Scientist: The target is a periplasmic protein from Burkholderiaceae, possibly one domain of it: MIITFASQPPVYQGDVPSLTFAAFADGEHIACTISAEALEDHFGAASWREEDLQQAFESHRSSIEGAAEHVLSRVGGTSTSVMLRSGFFRFREARAQTSSSRA

The starting binder is this nanobody, numbered sequentially rather than by an antibody scheme: QVQLVESGGGLVQAGGSLRLSCVVSGSITRTYVMGWYRQAPGKQRELVAAIDTYGGTNYVDSVKGRFTISKDNAKKTVYLQMNSLKPEDTADYFCNLFLITPSGANVWGQGTQVTVSS

Structure prediction before any mutation:
Amino acid sequence: MIITFASQPPVYQGDVPSLTFAAFADGEHIACTISAEALEDHFGAASWREEDLQQAFESHRSSIEGAAEHVLSRVGGTSTSVMLRSGFFRFREARAQTSSSRA
Amino acid sequence: QVQLVESGGGLVQAGGSLRLSCVVSGSITRTYVMGWYRQAPGKQRELVAAIDTYGGTNYVDSVKGRFTISKDNAKKTVYLQMNSLKPEDTADYFCNLFLITPSGANVWGQGTQVTVSS
Repeated sequence: MIITFASQPPVYQGDVPSLTFAAFADGEHIACTISAEALEDHFGAASWREEDLQQAFESHRSSIEGAAEHVLSRVGGTSTSVMLRSGFFRFREARAQTSSSRA
Repeated sequence: QVQLVESGGGLVQAGGSLRLSCVVSGSITRTYVMGWYRQAPGKQRELVAAIDTYGGTNYVDSVKGRFTISKDNAKKTVYLQMNSLKPEDTADYFCNLFLITPSGANVWGQGTQVTVSS
């Protein structure tokens, strides 16, 4: 599966504080959403205000897109949307630390 | 609901130019990405160029410097100006509108054929 991401700013969703961005995979767009909590907890967002969420996203764009790419590759294109919440990033960080400790 | 109608395709010599148009009918109340996608026979459809609600643009590397995406909000039309065309640009070109919401939605046009002869 080849996945690309638009370089445009993500779209703020104020009623469920989050940012949505578009991936292109298997000839279609897929909505990728990262929660305000995940941006604050894992990517240094100063607050849940739109400008702070956008800044955190842009400062860590490649990492966030890499996470979305990983999830999209595992679900195999059967989903039209992906949600990245704080729990996902805590799990990834725990796995990474566990692997380092064992080595 | 929302419909997309492409036009402007055709046969052109290598090095030539074409301008594709995509007219949007219906109402759009959410933030979107519109774009041009192409599909050659036996290949997957690929992104060519995209433009968002705010006028921000993105291009696949193979067309940077040659293709320009633009929009006219008053006419509800998205354009793809294609210059310095190459035989490898030959494909069926599709307009797409994607609603950028957590659930997402794709709207596709019917396609317009571009053939670049060597």

Colleague: All structures and effects of edits are inferred from computed predictions, not measured.

Scientist: Is the Asn58Gly/Phe98Tyr variant going to bind the target worse?

Colleague: Yes, far worse, by prediction. Binder Phe98, in CDR3, rests against target Ala22, His29, Ile30 and Ala31, while Asn58, in CDR2, grazes the target from Phe5 to Gln8. The variant has no reliable pose. A hydroxyl may suit that largely nonpolar patch around Ala22 poorly, but either edit could be responsible.

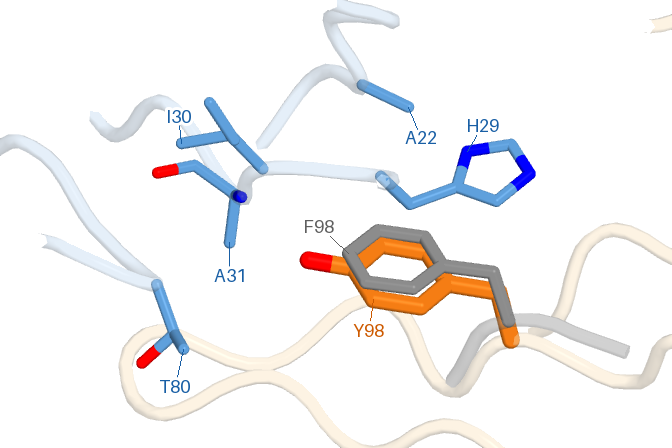
Phe98Tyr beside target Ala22, His29, Ile30 and Ala31, with the old side chain gray, the new one orange and target residues blue. In every panel, a dashed line is a polar contact in that particular model; the discussion ignores those that don't recur across predictions.

Scientist: How does Ile100Tyr/Asn106Lys affect the thermodynamic favourability of binding?

Colleague: It goes up greatly in the model, and this becomes the parent sequence for the next step. Binder Tyr100 keeps isoleucine's contacts with target Val11, Thr20 and Gln13, adding packing against Gln8, Phe21 and Ala22 and a hydrogen bond to Gln8. Binder Lys106 preserves a hydrogen bond to the target's His29 backbone, and its positive charge pairs with target Glu28. Either edit could account for the gain.

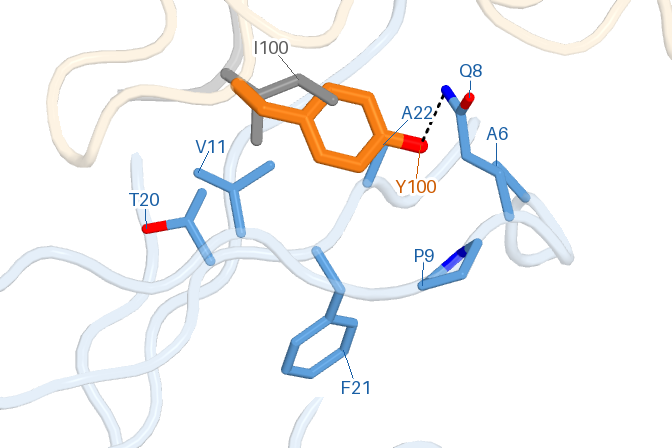
Ile100Tyr beside target Gln8, Val11, Thr20, Phe21 and Ala22.

Scientist: What does Thr53Arg/Phe98Met do to affinity?

Colleague: It reduces predicted affinity. Binder Arg53 retains the backbone hydrogen bond to target Gln8, and Met98 covers the same patch as phenylalanine. Binder Tyr37 gains contacts with target Glu28 and His29, while binder Thr31 loses Gln8. These contacts don't explain the decline.

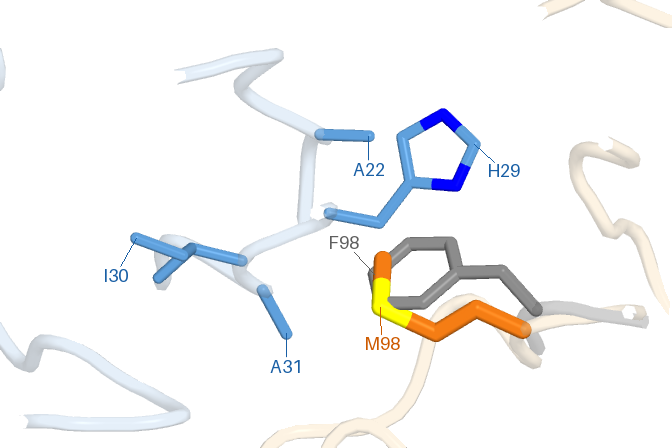
Phe98Met beside target Ala22, His29, Ile30 and Ala31.

Scientist: Does Phe98His/Lys106Ser leave affinity intact?

Colleague: No, predicted affinity drops sharply, and the binder cannot be placed with confidence. Serine cannot replace lysine's salt bridge to target Glu28, and histidine brings a more polar ring to the Ala22 patch. Both plausibly hurt.

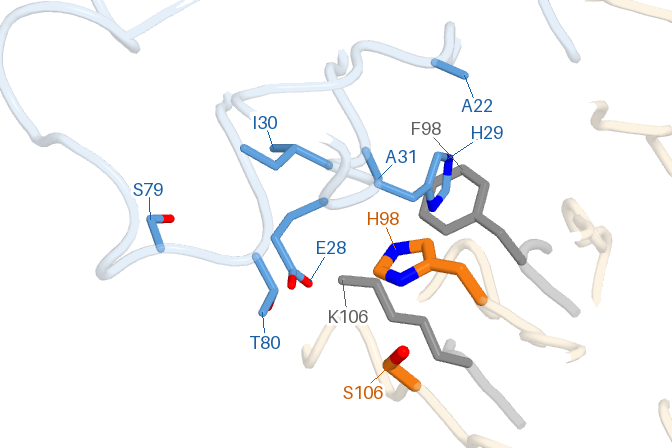
Phe98His/Lys106Ser beside target Ala22, Glu28, His29, Ile30 and Ala31.

Scientist: Can Thr31Pro/Phe98Leu/Lys106His be regarded as beneficial for engaging the target?

Colleague: No, it is predicted to be very detrimental, with no dependable pose. Binder Thr31 lies against target Gln8 and Val11, and proline might distort its loop, CDR1. Leucine may fill phenylalanine's space poorly, and mostly uncharged histidine is a weak partner for target Glu28. Their effects can't be separated.

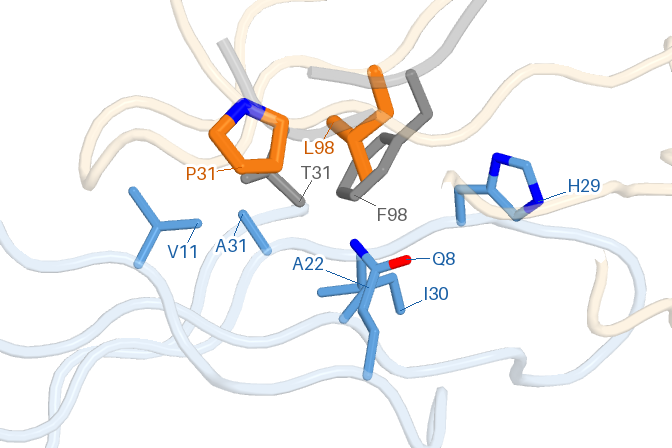
Thr31Pro/Phe98Leu beside target Gln8, Val11, Ala22 and His29.

Scientist: If Tyr32Phe/Thr53Val were built, would it beat the parent sequence?

Colleague: Probably not; it is expected to fall short. Binder Tyr32 and Thr53 both make backbone hydrogen bonds to target Gln8, whereas neither replacement holds a lasting contact. Each edit removes a hydroxyl, so those groups may help position the loops.

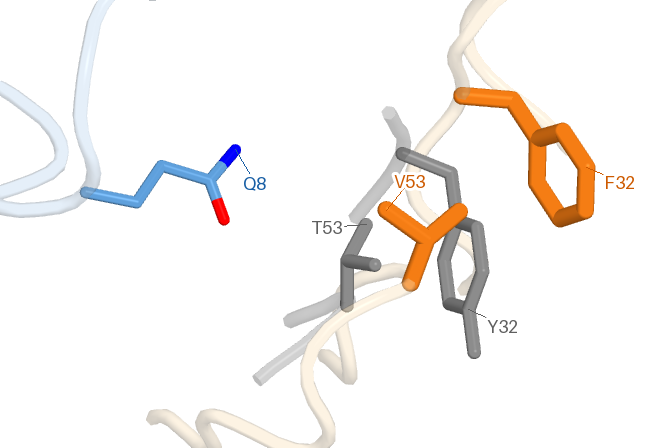
Tyr32Phe/Thr53Val beside target Gln8.

Scientist: Is Phe98Tyr/Pro102Phe going to bind worse?

Colleague: Yes, much worse in the prediction, which settles on no trustworthy pose. Binder Pro102 sits against target Gln13, and phenylalanine would add bulk while loosening the backbone. Tyr98 has now appeared in two large losses, though never alone.

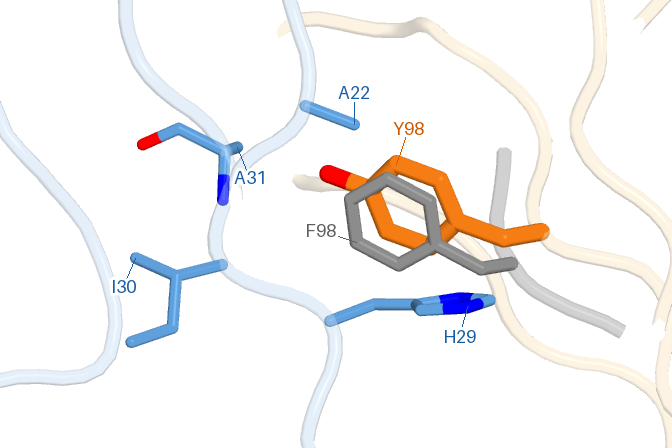
Phe98Tyr beside target Ala22, His29, Ile30 and Ala31.

Scientist: How is the favourability of binding affected by Gly56Lys/Tyr59Phe/Phe98Met?

Colleague: It is computed to go up, making this the parent sequence. Where glycine had no stable contact, binder Lys56 reaches the target's Phe5 backbone with a hydrogen bond and leans on Ser7. Binder Phe59 just brushes target Phe24, and Met98 keeps phenylalanine's partners. In the binder's framework, Tyr37 gains a hydrogen bond to target Glu28, and Leu47 bonds backbone to backbone with target Gly27. Lysine's reach is a plausible cause, but it isn't isolated.

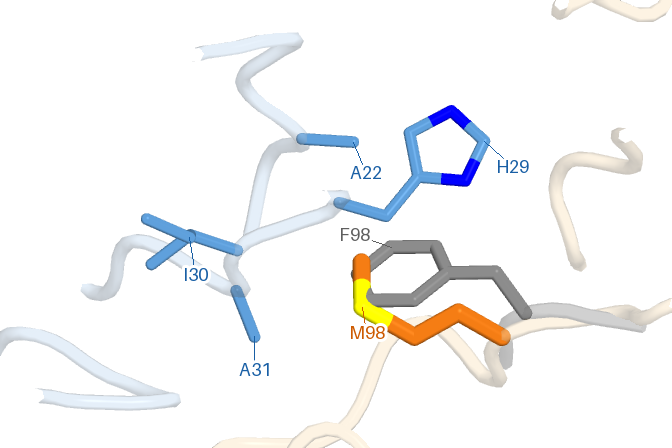
Phe98Met beside target Ala22, His29, Ile30 and Ala31.

Scientist: What does Tyr32Trp/Asp52Asn/Tyr54Asn do to affinity?

Colleague: It cuts predicted affinity severely, leaving no credible pose. In the parent sequence, all three residues hold one target loop: Tyr32 bonds to Gln8 through its backbone, Asp52 bonds to Ser7's backbone and side chain, and Tyr54 covers Ser7, Gln8 and Pro9. Removing a charge and a broad ring while enlarging residue 32 probably disrupts that fit.

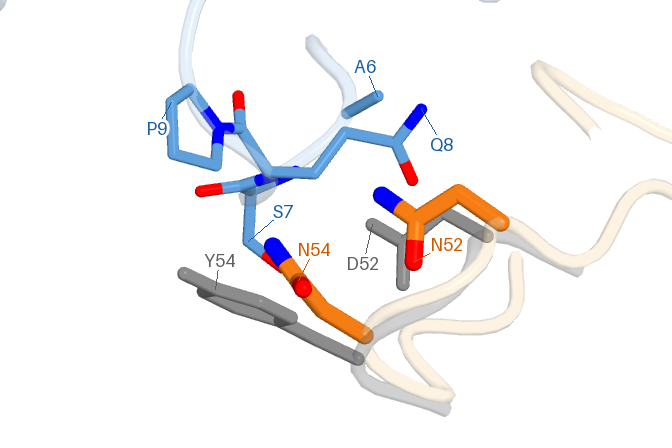
Asp52Asn/Tyr54Asn, laid onto the parent sequence's pose, beside target Ala6, Ser7, Gln8 and Pro9.

Scientist: Does Asn58Ala leave affinity intact?

Colleague: No, modelled affinity drops steeply. Binder Asn58 hydrogen-bonds to target Thr4 and touches Phe24; alanine keeps only the packing. Since this edit stands alone, the amide's hydrogen bond looks important, and new contacts elsewhere with target Gln8 and Gln13 don't compensate.

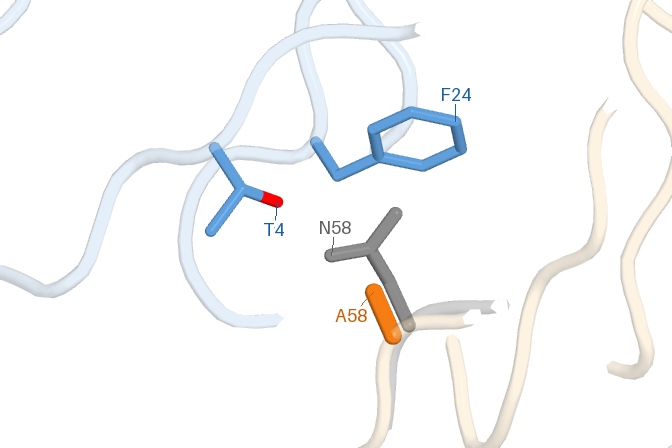
Asn58Ala beside target Thr4 and Phe24.

Scientist: Is Thr31Glu/Val33Asn/Tyr100Trp beneficial for engagement?

Colleague: No, it is strongly detrimental in the model, and the binder docks differently. Its residue 31 leaves target Val11 for Ser7, residue 33 leaves His29 for the Phe5 backbone, and residue 100 abandons the surface around Val11 and Thr20 for His29. Added polarity at two small packing residues, plus a larger ring, may be incompatible with the former arrangement.

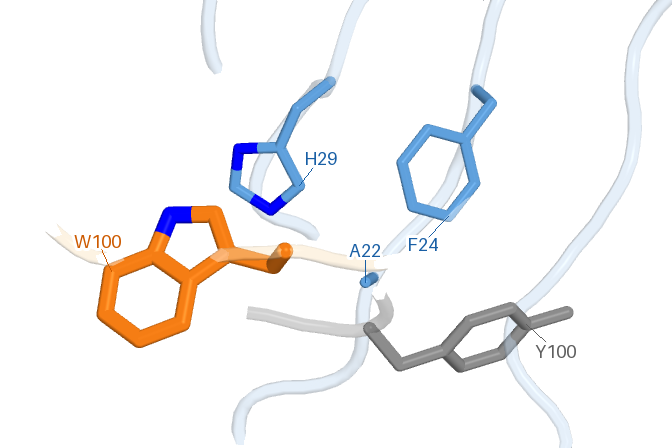
Tyr100Trp, with the old binder laid onto the variant's pose, beside target Ala22, Phe24 and His29.

Scientist: Assuming Tyr100Ile were built, would it beat the parent sequence?

Colleague: Most likely, yes: predicted binding improves, and this reversion is carried forward. Binder Ile100 still contacts target Val11, Thr20 and Phe21 and keeps the backbone bond to Gln13. It gives up target Gln8 and Ala22, and binder Tyr32 also loses its bond to Gln8. A compact, branched side chain may fit these strands better despite touching less. That suggests Lys106 drove the earlier gain, although the surrounding sequence has since changed.

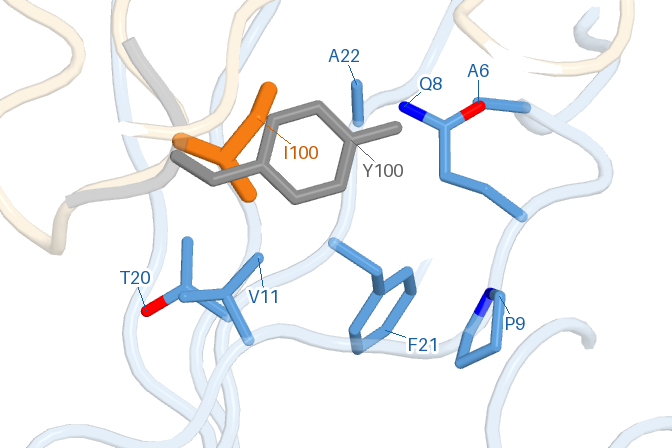
Tyr100Ile beside target Gln8, Val11, Thr20, Phe21 and Ala22.

Scientist: Is Met98Gln going to bind worse?

Colleague: Yes, far worse, according to the prediction. Binder Gln98 touches and hydrogen-bonds to target His29, but loses methionine's packing against Ala22, Ile30 and Ala31. The two side chains are similar in size, so this single edit points to a need for hydrophobic character.

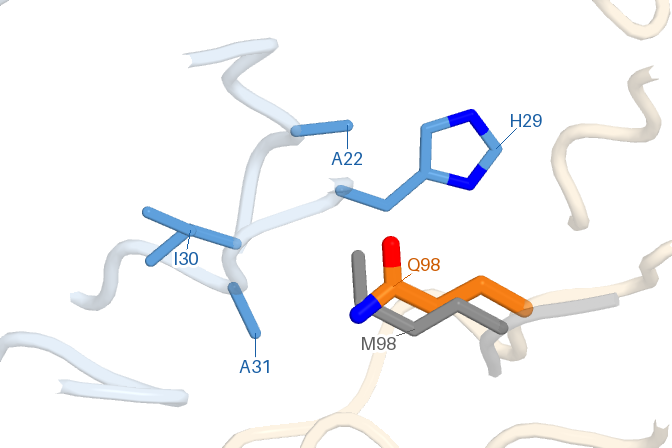
Met98Gln beside target Ala22, His29, Ile30 and Ala31.

Scientist: How does Thr31Ile/Gly104Thr affect the favourability of binding?

Colleague: It goes down greatly in the model. Binder Ile31 still meets target Val11, and Thr104 skims target Thr80 and Ser81 as well as Ala31. However, binder Met98 loses target Ala22, and Lys106 stops packing against His29. Replacing flexible glycine may reshape CDR3, though Ile31 could also contribute.

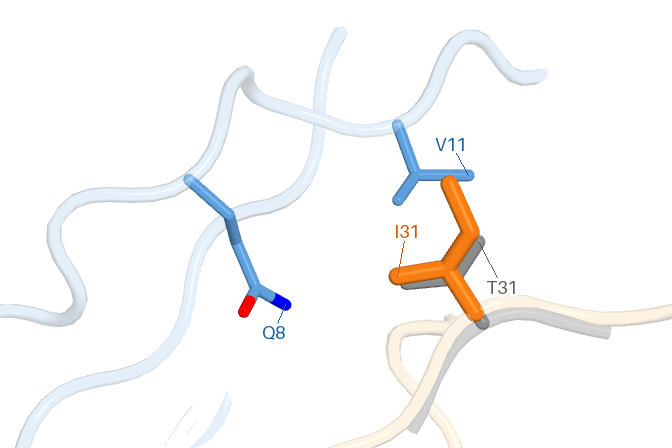
Thr31Ile beside target Gln8 and Val11.

Scientist: What does Lys56Arg/Ser103Tyr do to affinity?

Colleague: It reduces expected affinity substantially. Binder Arg56 hydrogen-bonds to target Ser7 instead of the Phe5 backbone, and Tyr103 loses serine's light touch on target Thr80 and Ser81. The framework's hydrogen bonds to target Glu28 and Gly27 also go, with binder Tyr37 switching to His29. Keeping the charge at 56 may not be enough, or the bulky tyrosine may be responsible.

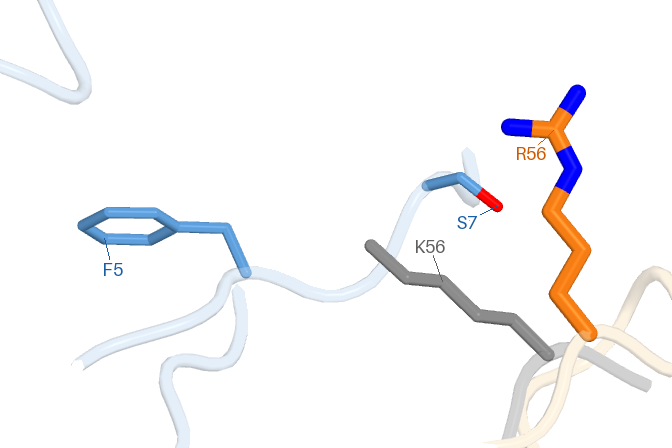
Lys56Arg beside target Phe5 and Ser7.

Scientist: Does Tyr32Leu/Asp52His/Phe59Trp leave affinity intact?

Colleague: No, computed affinity falls heavily, and the pose shifts. Binder Leu32 now lies on the target strands around Val11 and Thr20, but His52 lacks aspartate's hydrogen bonds to target Ser7, and Trp59 loses the faint contact with target Phe24. The new packing apparently cannot repay what is lost.

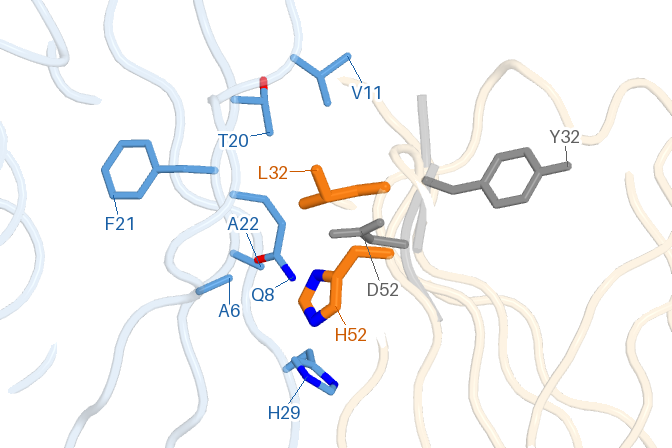
Tyr32Leu/Asp52His, with the old binder laid onto the variant's pose, beside target Gln8, Val11, Thr20, Phe21 and Ala22.

Scientist: Can Ala50Tyr/Asn58Met/Pro102Thr be regarded as beneficial?

Colleague: No, it is predicted to be highly detrimental. Binder Met58 loses the hydrogen bond to target Thr4, although Tyr50 makes one instead, and Thr102 adds contacts with target Thr33 and Ser81. The framework again loses its bonds to target Glu28 and Gly27. Larger side chains at 50 and 58, both against target Phe24, might push it away.

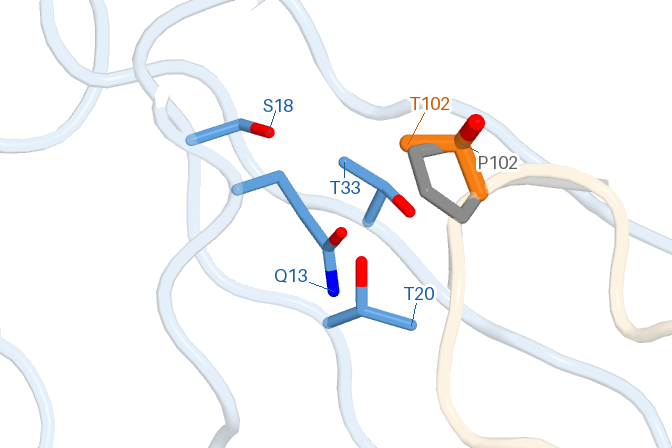
Pro102Thr beside target Gln13, Ser18, Thr20 and Thr33.

Scientist: Which design is best overall?

Colleague: The one carrying Gly56Lys/Tyr59Phe/Phe98Met/Asn106Lys, with Ile100 restored. Its interface is confidently modelled, and it is predicted to bind far better than the start: QVQLVESGGGLVQAGGSLRLSCVVSGSITRTYVMGWYRQAPGKQRELVAAIDTYGKTNFVDSVKGRFTISKDNAKKTVYLQMNSLKPEDTADYFCNLMLITPSGAKVWGQGTQVTVSS

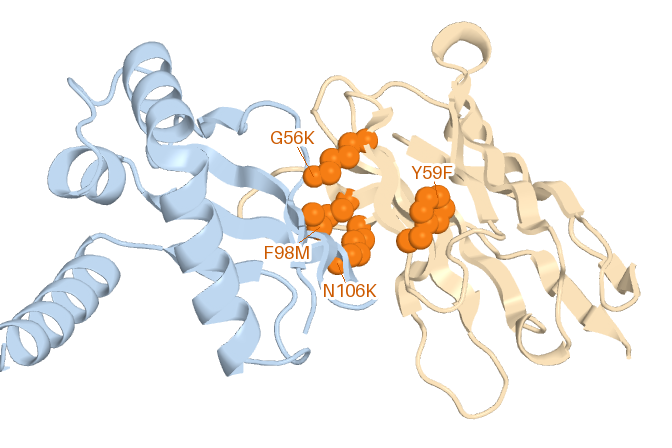
The final complex, with the target pale blue, the binder pale orange and side chains that differ from the start as orange spheres.

Scientist: What does this target want from a binder?

Colleague: The predictions favour hydrophobic CDR3 side chains on the target's strands: Met98 against Ala22, His29, Ile30 and Ala31, and compact Ile100 against Val11, Thr20 and Phe21. Nearby, binder Lys106 supplies a positive charge for target Glu28.

In CDR2, they favour Asp52, Thr53, Tyr54, Lys56 and Asn58, which hold the target from Thr4 to Pro9 through hydrogen bonds and ring packing. Framework Tyr37 and Leu47 secure target Glu28 and Gly27.

Single edits argue most clearly against a polar amide at binder position 98, losing the amide at 58, and tyrosine at 100. Combined edits suggest, less certainly, avoiding extra bulk at 50 and 102 to 104, or removing the charges at 52 and 106.